# A nanobody against an AsnC family regulator

The target is a sequence from an AsnC family transcriptional regulator of Rhodobacter.

Target: MRCVFVQFRCQPGKTYAVADAIYDREVVSELYSTSGDFDLMAKVYVPEEEDVGHWLNQNLFDIEGISRTLTTMTFKAF

Starting nanobody: QVQLQESGGGLVQAGGSLRLSCAASGIISRFSIMAWYRQTPGKQRERIAIILPNRLAYYVDSVKGRFTISRDDAKNTMYLQMNSLIPEDTAVYYCNLLDTRGFEDKEFWGRGTQVTVSS

Predicted starting complex, target first:
């Protein structure tokens, strides 16, 4: 499994609805509201067999109310 | 601590079927990722199937179409349905659980169950 972090910027007034939809997809192990340029941050595991971009599009990024995302790939946990 | 116990292994003729079970005890996150591995003597342990909390499942090519992984979170149990068995499927089968909550992932292994497929 490949661990990635995804940050979401949500349309005005949509953050709770987007968070609920992300949670209901049951593909995210942790989900937080955040300050700064993004509204939400998720810890996501992607199968090594899959292309990360396509997998995220199919499982998360089709949710209504997302305005932009930033995906951070990880290499090593300390 | 999580403990895993496999069952359902045994001897079966080629073309036959078996269903393996993996029972988990202890505190289990519903966001845990579960998998089946197998190992033949002298070879490295191979992950053959993996299932996500939302029931999405992924398989290696050698078992696609023949094996089905499933999970019953209410019973803390994972299954492997093995159909159309061939002698090359003979191995010790291990269940694996990855707890993905928190900063550091925790991995747990069962003790394994022998599957022997005779020609």
């Amino acid at each position: 499994m490949r661990c990635v972090f995804v940050q979401f910027r949500c349309q005005p007034g949509k953050t709770y609805a987007v968070a609920d939809a992300i949670y209901d997809r049951e593909v995210v192990s942790e989900l937080y509201s955040t300050s700064g340029d993004f509204d939400l941050m998720a810890k996501v595991y992607v199968p090594e067999e899959e292309d990360v971009g396509h997998w995220l599009n199919q499982n998360l990024f089709d949710i209504e109310g997302i305005s932009r995302t930033l995906t951070t790939m990880t290499f090593k946990a300390f | 601590q999580v403990q895993l116990q496999e069952s359902g292994g045994g001897l079966v003729q080629a073309g036959g079927s078996l269903r393996l079970s993996c029972a988990a005890s202890g505190i289990i996150s519903r966001f845990s990722i579960m998998a089946w591995y197998r190992q033949t003597p002298g070879k490295q342990r191979e992950r053959i199937a993996i299932i996500l909390p939302n029931r999405l499942a992924y398989y290696v090519d050698s078992v696609k179409g023949r094996f089905t992984i499933s999970r019953d979170d209410a019973k803390n149990t994972m299954y492997l349905q093995m159909n159309s068995l061939i002698p090359e499927d003979t191995a010790v089968y291990y269940c694996n659980l990855l707890d993905t909550r928190g900063f550091e992932d925790k991995e747990f292994w069962g003790r394994g169950t022998q599957v022997t497929v005779s020609s």

The site spans the target's Met1, Tyr23 to Glu30, Lys43 to Glu50, Trp55, Asn59 and Phe78. Numbering is sequential along each chain, without an antibody scheme. Every structure and outcome here is a computed view of the interface, not a laboratory finding. Substitutions are always in the binder, and the parent sequence is the best design so far.

## The CDR2 loop

The starting nanobody has no reliable pose, so Leu52 and Leu56 have no assignable partners. Does p.Leu52Tyr + p.Leu56Gln bind the target more firmly?

Yes, more firmly in the prediction, and it becomes the parent sequence. Tyr52 rests against target Val27, Pro47 and Trp55 and hydrogen-bonds to the Tyr45 backbone, while Gln56 bonds to target Asn59. Either substitution could be responsible.

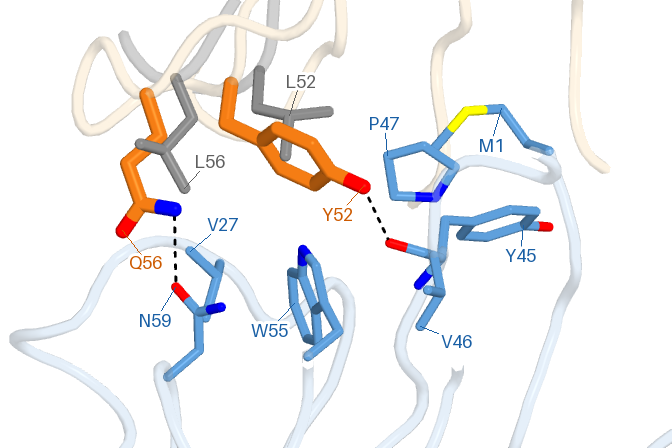
p.Leu52Tyr + p.Leu56Gln near target Val27, Pro47, Trp55 and Asn59, with old side chains gray, new ones orange and target residues blue. Each close-up shows one of several predicted models, with close polar atoms joined by dashes; only those that persist from model to model count as bonds in the text.

Besides Tyr52's contacts, Asn54 touches target Glu26 and bonds to the Arg25 backbone, and Tyr58 meets target Pro47, Glu50 and Trp55, hydrogen-bonding to the last. Could p.Tyr52Ala + p.Asn54Asp + p.Tyr58Ser tighten the hold?

No, the predicted hold is far looser, with no dependable pose. Losing two rings and placing an acid beside target Glu26 may both hurt.

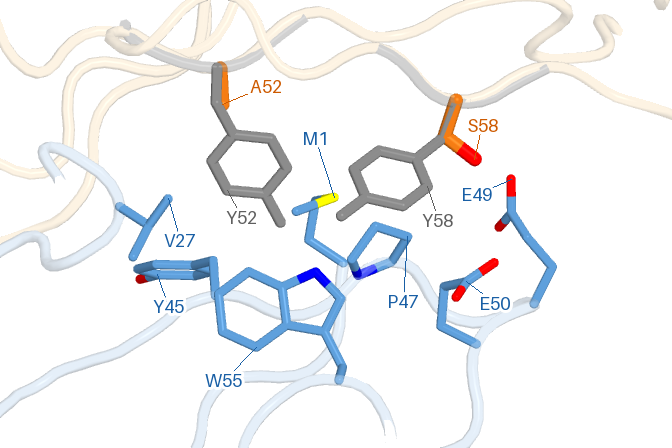
p.Tyr52Ala + p.Tyr58Ser overlaid on the parent pose, near target Val27, Pro47 and Trp55.

Would changing only Asn54, beside target Arg25 and Glu26, to give p.Asn54Ser be preferred?

No, neither is predicted to bind better, so the parent stays. Ser54 trades the Arg25 bond for a backbone-to-backbone bond with Glu26, apparently an even exchange. The backbone of binder Gly102 also bonds to target Lys43.

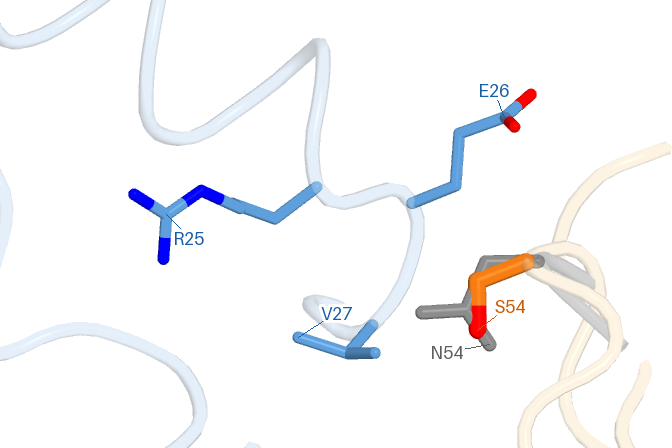
p.Asn54Ser beside target Arg25, Glu26 and Val27.

## CDR3 and CDR2 together

Glu104 has no steady partner, whereas Asp105 forms a salt bridge with target Lys43 and both touches and hydrogen-bonds to Tyr45. Is it true that p.Asn54Ser + p.Glu104Gly + p.Asp105Asn binds more poorly?

No, it is predicted to bind more strongly, and all three substitutions carry forward. Asn105 keeps only the packing on target Tyr45, which Gly104 grazes along with Lys43. Binder Ile50 shifts from target Met1 to Pro47, Leu98 gains Met1, and Arg101 gains Glu30. Since serine alone changes little, the CDR3 pair probably matters, perhaps by shedding negative charge near an acidic site.

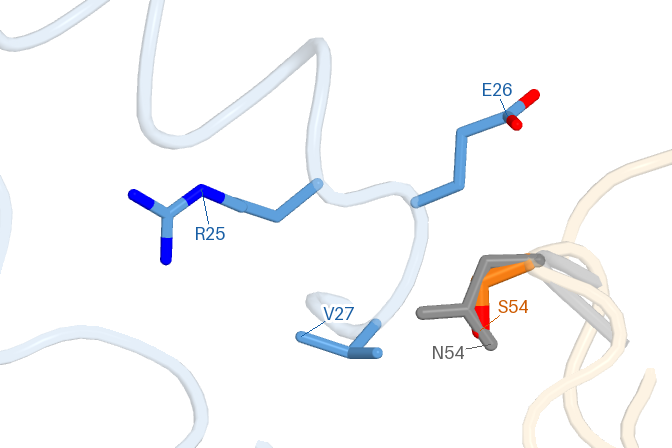
The p.Asn54Ser substitution beside target Arg25, Glu26 and Val27.

Tyr52 bonds to the target's Tyr45 backbone, and Ser54 to its Glu26 backbone. Should I expect p.Tyr52Phe + p.Ser54Trp to boost binding?

No, expect a decline. Phe52 touches target Met1 and Pro47, while Trp54 takes over Val27, Pro47 and Trp55. Binder Tyr58 gains contacts with target Glu49 and Glu50, but Phe31, Ile50 and Gln56 lose partners. The new packing seemingly cannot repay the lost hydrogen bonds.

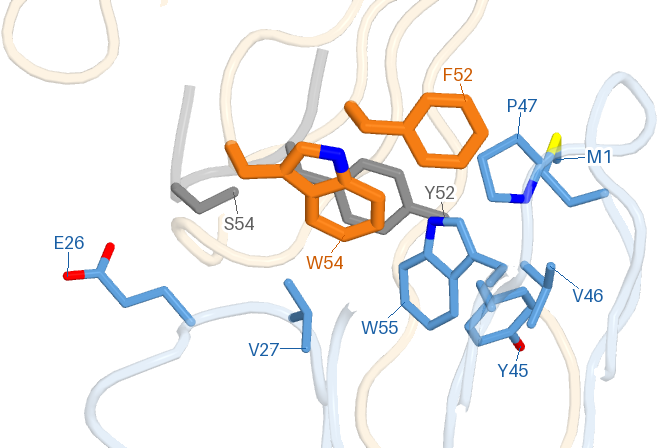
p.Tyr52Phe + p.Ser54Trp near target Met1, Val27, Pro47 and Trp55.

Ile50 leans on target Pro47, and Ser54 on Glu26. What happens with p.Ile50Leu + p.Ser54Phe?

Predicted binding deteriorates sharply, and no trustworthy pose emerges. A large ring may fit poorly at 54, though the leucine could share the blame.

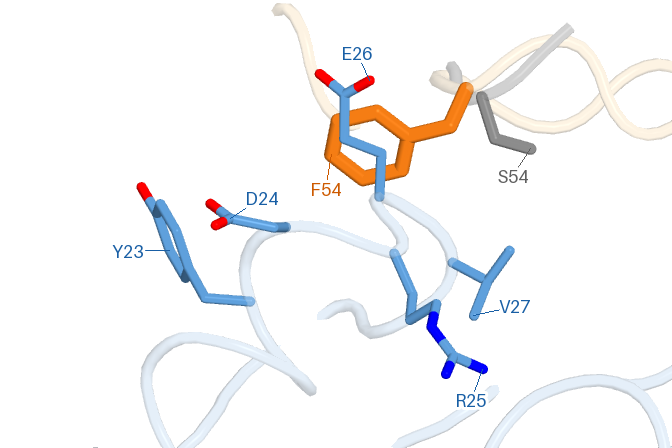
p.Ser54Phe overlaid on the parent pose, near target Arg25, Glu26 and Val27.

Leu98 sits against target Met1 and Tyr45. Does p.Leu98Met leave the target more firmly bound?

Yes, more firmly in the model, making this the parent sequence. Met98 has the same partners, so contacts alone do not explain the gain; its flexible chain may fit them better.

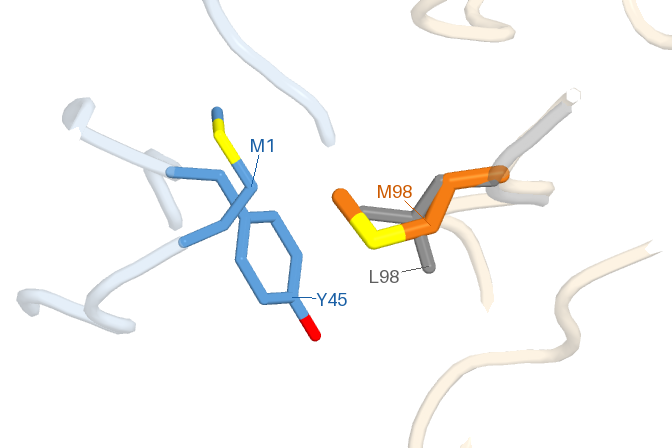
p.Leu98Met beside target Met1 and Tyr45.

## Around target Pro47 and Trp55

Tyr52 and Tyr58 both cover target Pro47 and Trp55, while Ser54 holds Glu26. Could p.Tyr52Arg + p.Ser54Gly + p.Tyr58Thr give a tighter hold?

No, the computed hold is much looser, and the pose becomes uncertain. Arginine and threonine probably cannot replace two rings on this hydrophobic patch, although glycine's effect is not separable.

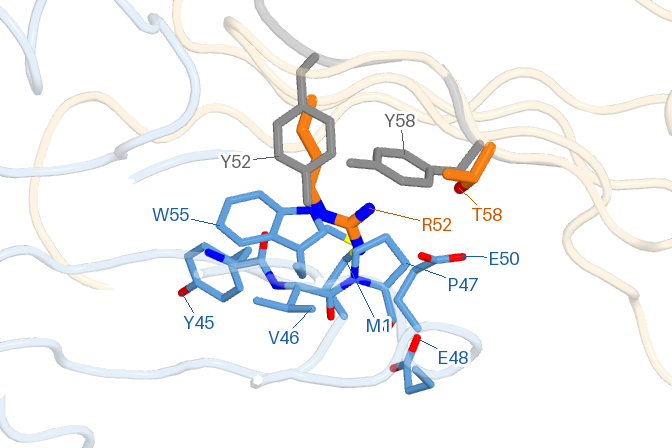
p.Tyr52Arg + p.Tyr58Thr overlaid on the parent pose, near target Pro47, Glu50 and Trp55.

Pro53 only brushes target Glu26. Would p.Pro53Gly be preferred?

No, the parent is predicted to bind better. Gly53 brushes the same residue, leaving the loss unexplained by contacts. Proline may stiffen the loop between Tyr52 and Ser54.

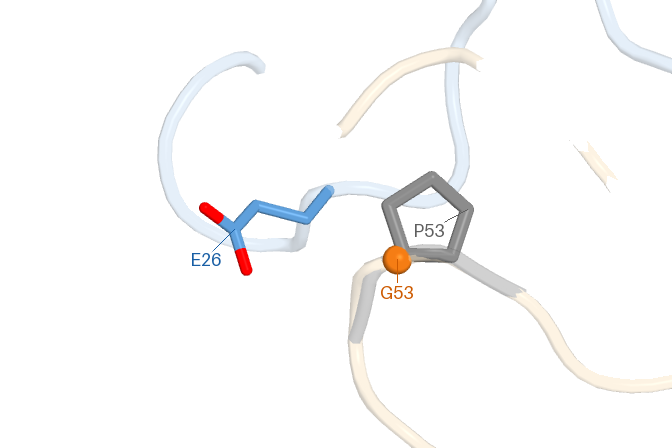
p.Pro53Gly beside target Glu26.

Tyr58 lies against target Pro47, Glu50 and Trp55, with a hydrogen bond to Trp55. Is it true that p.Tyr58Phe binds more poorly?

Yes, far more poorly in the prediction. Phe58 keeps all three packing partners but loses the bond. This single substitution points to the hydroxyl as essential to the modelled fit.

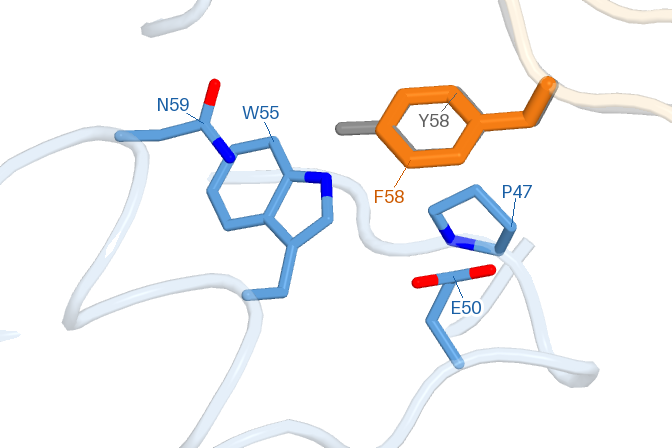
p.Tyr58Phe near target Pro47, Glu50 and Trp55.

Phe31 touches target Tyr23, and the two CDR2 tyrosines share Pro47 and Trp55. Should I expect a boost from p.Phe31Ile + p.Tyr52Val + p.Tyr58Leu?

No, expect a steep decline, with no settled pose. Aliphatic side chains offer neither flat rings nor hydroxyls, so hydrophobicity alone seems insufficient.

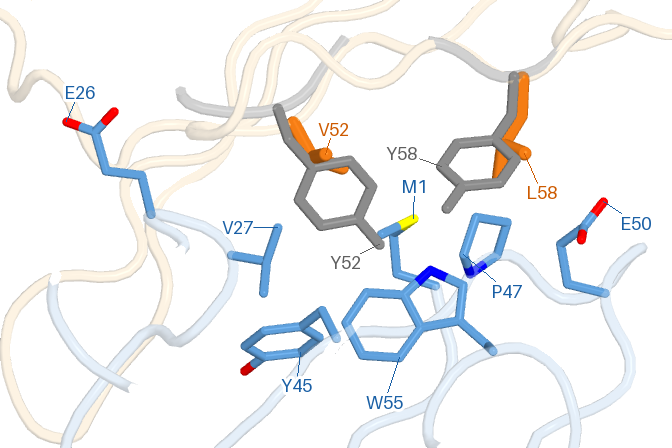
p.Tyr52Val + p.Tyr58Leu overlaid on the parent pose, near target Val27, Pro47 and Trp55.

## CDR1 and the neighboring loops

Arg30 forms a salt bridge with target Glu26, and Met98 contacts target Met1 and Tyr45. What happens with p.Arg30Gln + p.Met98Phe?

Binding is predicted to deteriorate. Gln30 merely grazes target Tyr23, Phe98 keeps both partners, and binder Ile33 loses target Met1. The missing charge pair, the bulkier ring or both could be at fault.

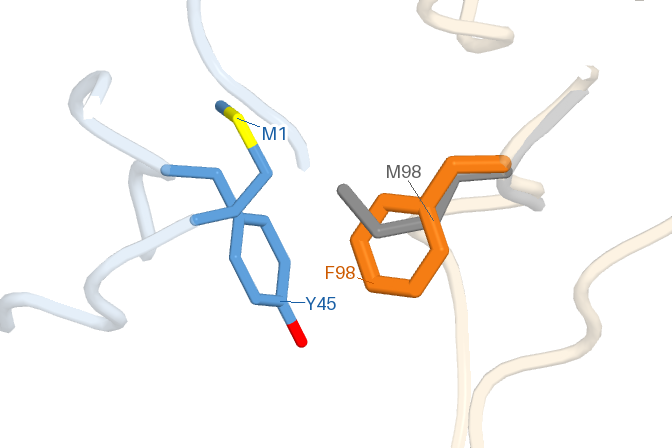
p.Met98Phe beside target Met1 and Tyr45.

Ser54 nestles against target Glu26, backbone bonded to backbone. Does p.Ser54Asp bind more firmly?

No, much less firmly by prediction, and the pose is no longer reliable. Because neutral asparagine is tolerated here, repulsion from Glu26 is the likely cause.

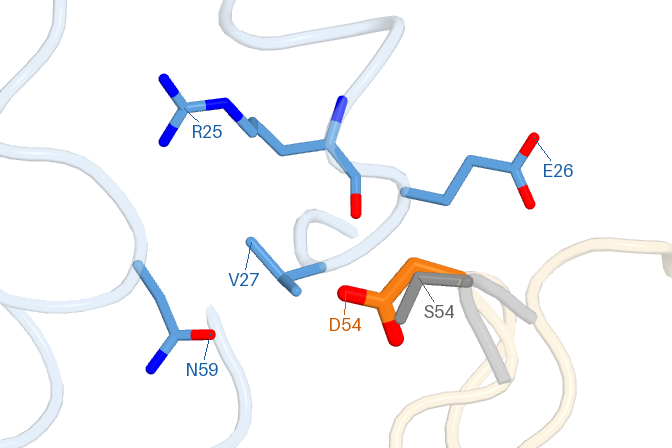
p.Ser54Asp overlaid on the parent pose, near target Arg25, Glu26 and Val27.

Ser32 makes no lasting contact with the target. Could p.Ser32Asp tighten the hold?

Yes, the modelled hold is tighter, and this becomes the parent sequence. Asp32 has no steady partner either, but binder Arg30 gains a hydrogen bond to the target's Tyr23 backbone, and Asn105 one to Tyr45. The effect is presumably indirect, perhaps through loop shape.

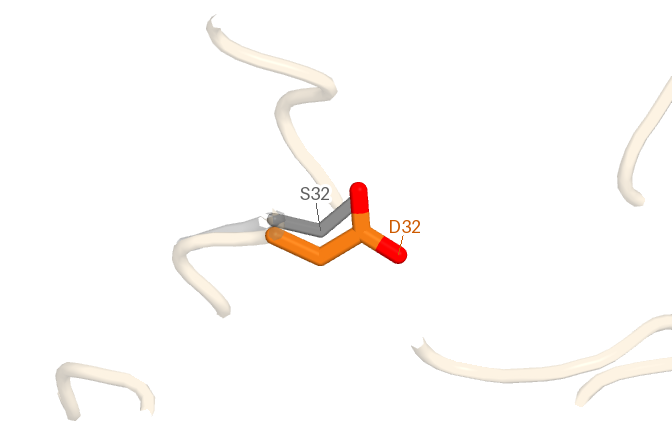
p.Ser32Asp, with no target residue near enough to draw.

Phe31 rests on target Tyr23 and Ser29, and the Gly102 backbone bonds to target Glu30 and Lys43. Would p.Phe31Ile + p.Gly102Asn be preferred?

No, the parent is predicted to bind far better. Ile31 has no stable contact, and Asn102 hardly reaches Glu30 and Lys43. Both the ring and glycine's close approach may matter.

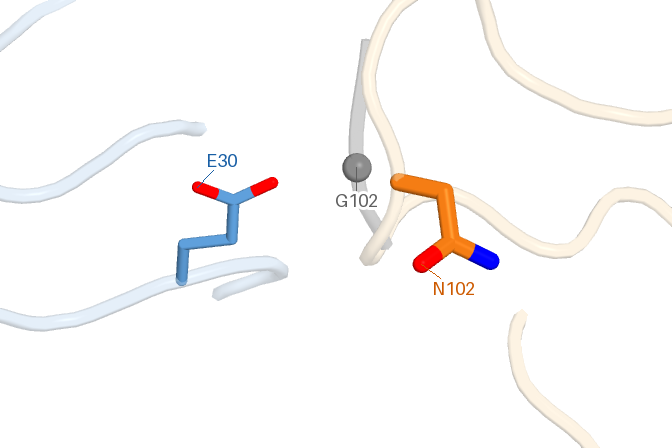
p.Gly102Asn beside target Glu30.

Ser54 still packs and bonds with target Glu26. Is it true that p.Ser54Ala binds more poorly?

Yes, predicted binding is far poorer. Ala54 keeps the packing but loses the backbone bond, suggesting that a small polar side chain helps position this backbone.

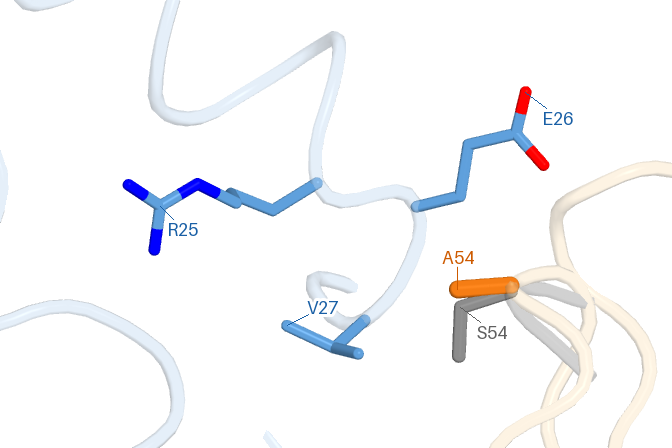
p.Ser54Ala beside target Arg25, Glu26 and Val27.

## The whole interface

The best design is p.Ser32Asp + p.Leu52Tyr + p.Asn54Ser + p.Leu56Gln + p.Leu98Met + p.Glu104Gly + p.Asp105Asn. It has a confident modelled interface and is predicted to bind far better than the start.

Its sequence: QVQLQESGGGLVQAGGSLRLSCAASGIISRFDIMAWYRQTPGKQRERIAIIYPSRQAYYVDSVKGRFTISRDDAKNTMYLQMNSLIPEDTAVYYCNLMDTRGFGNKEFWGRGTQVTVSS

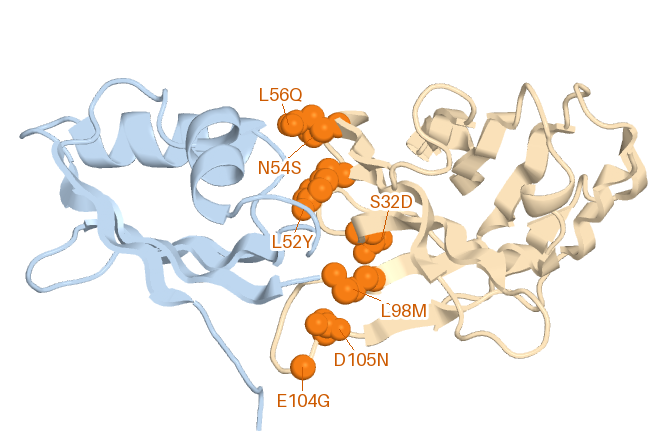
The final complex, target pale blue and binder pale orange, with side chains that differ from the start as orange spheres.

What does this target want? The predictions favor tyrosines at binder positions 52 and 58, covering target Pro47 and Trp55 while making hydrogen bonds, with the clearest evidence at 58. They favor proline at 53, serine or asparagine at 54, methionine at 98 against target Met1 and Tyr45, and aspartate at 32.

With less direct support, they favor Arg30 opposite target Glu26, Phe31 on target Tyr23, Gln56 by target Asn59, Gly102 near target Glu30 and Lys43, and uncharged residues at 104 and 105. Untested but present in the model, binder Arg47 forms salt bridges with target Glu48 and Glu49, and Thr100 bonds to target Ser29 and Lys43.

The predictions argue against removing the tyrosines' rings or hydroxyls, loosening CDR2 with glycine, and putting an acidic, nonpolar or bulky residue at 54.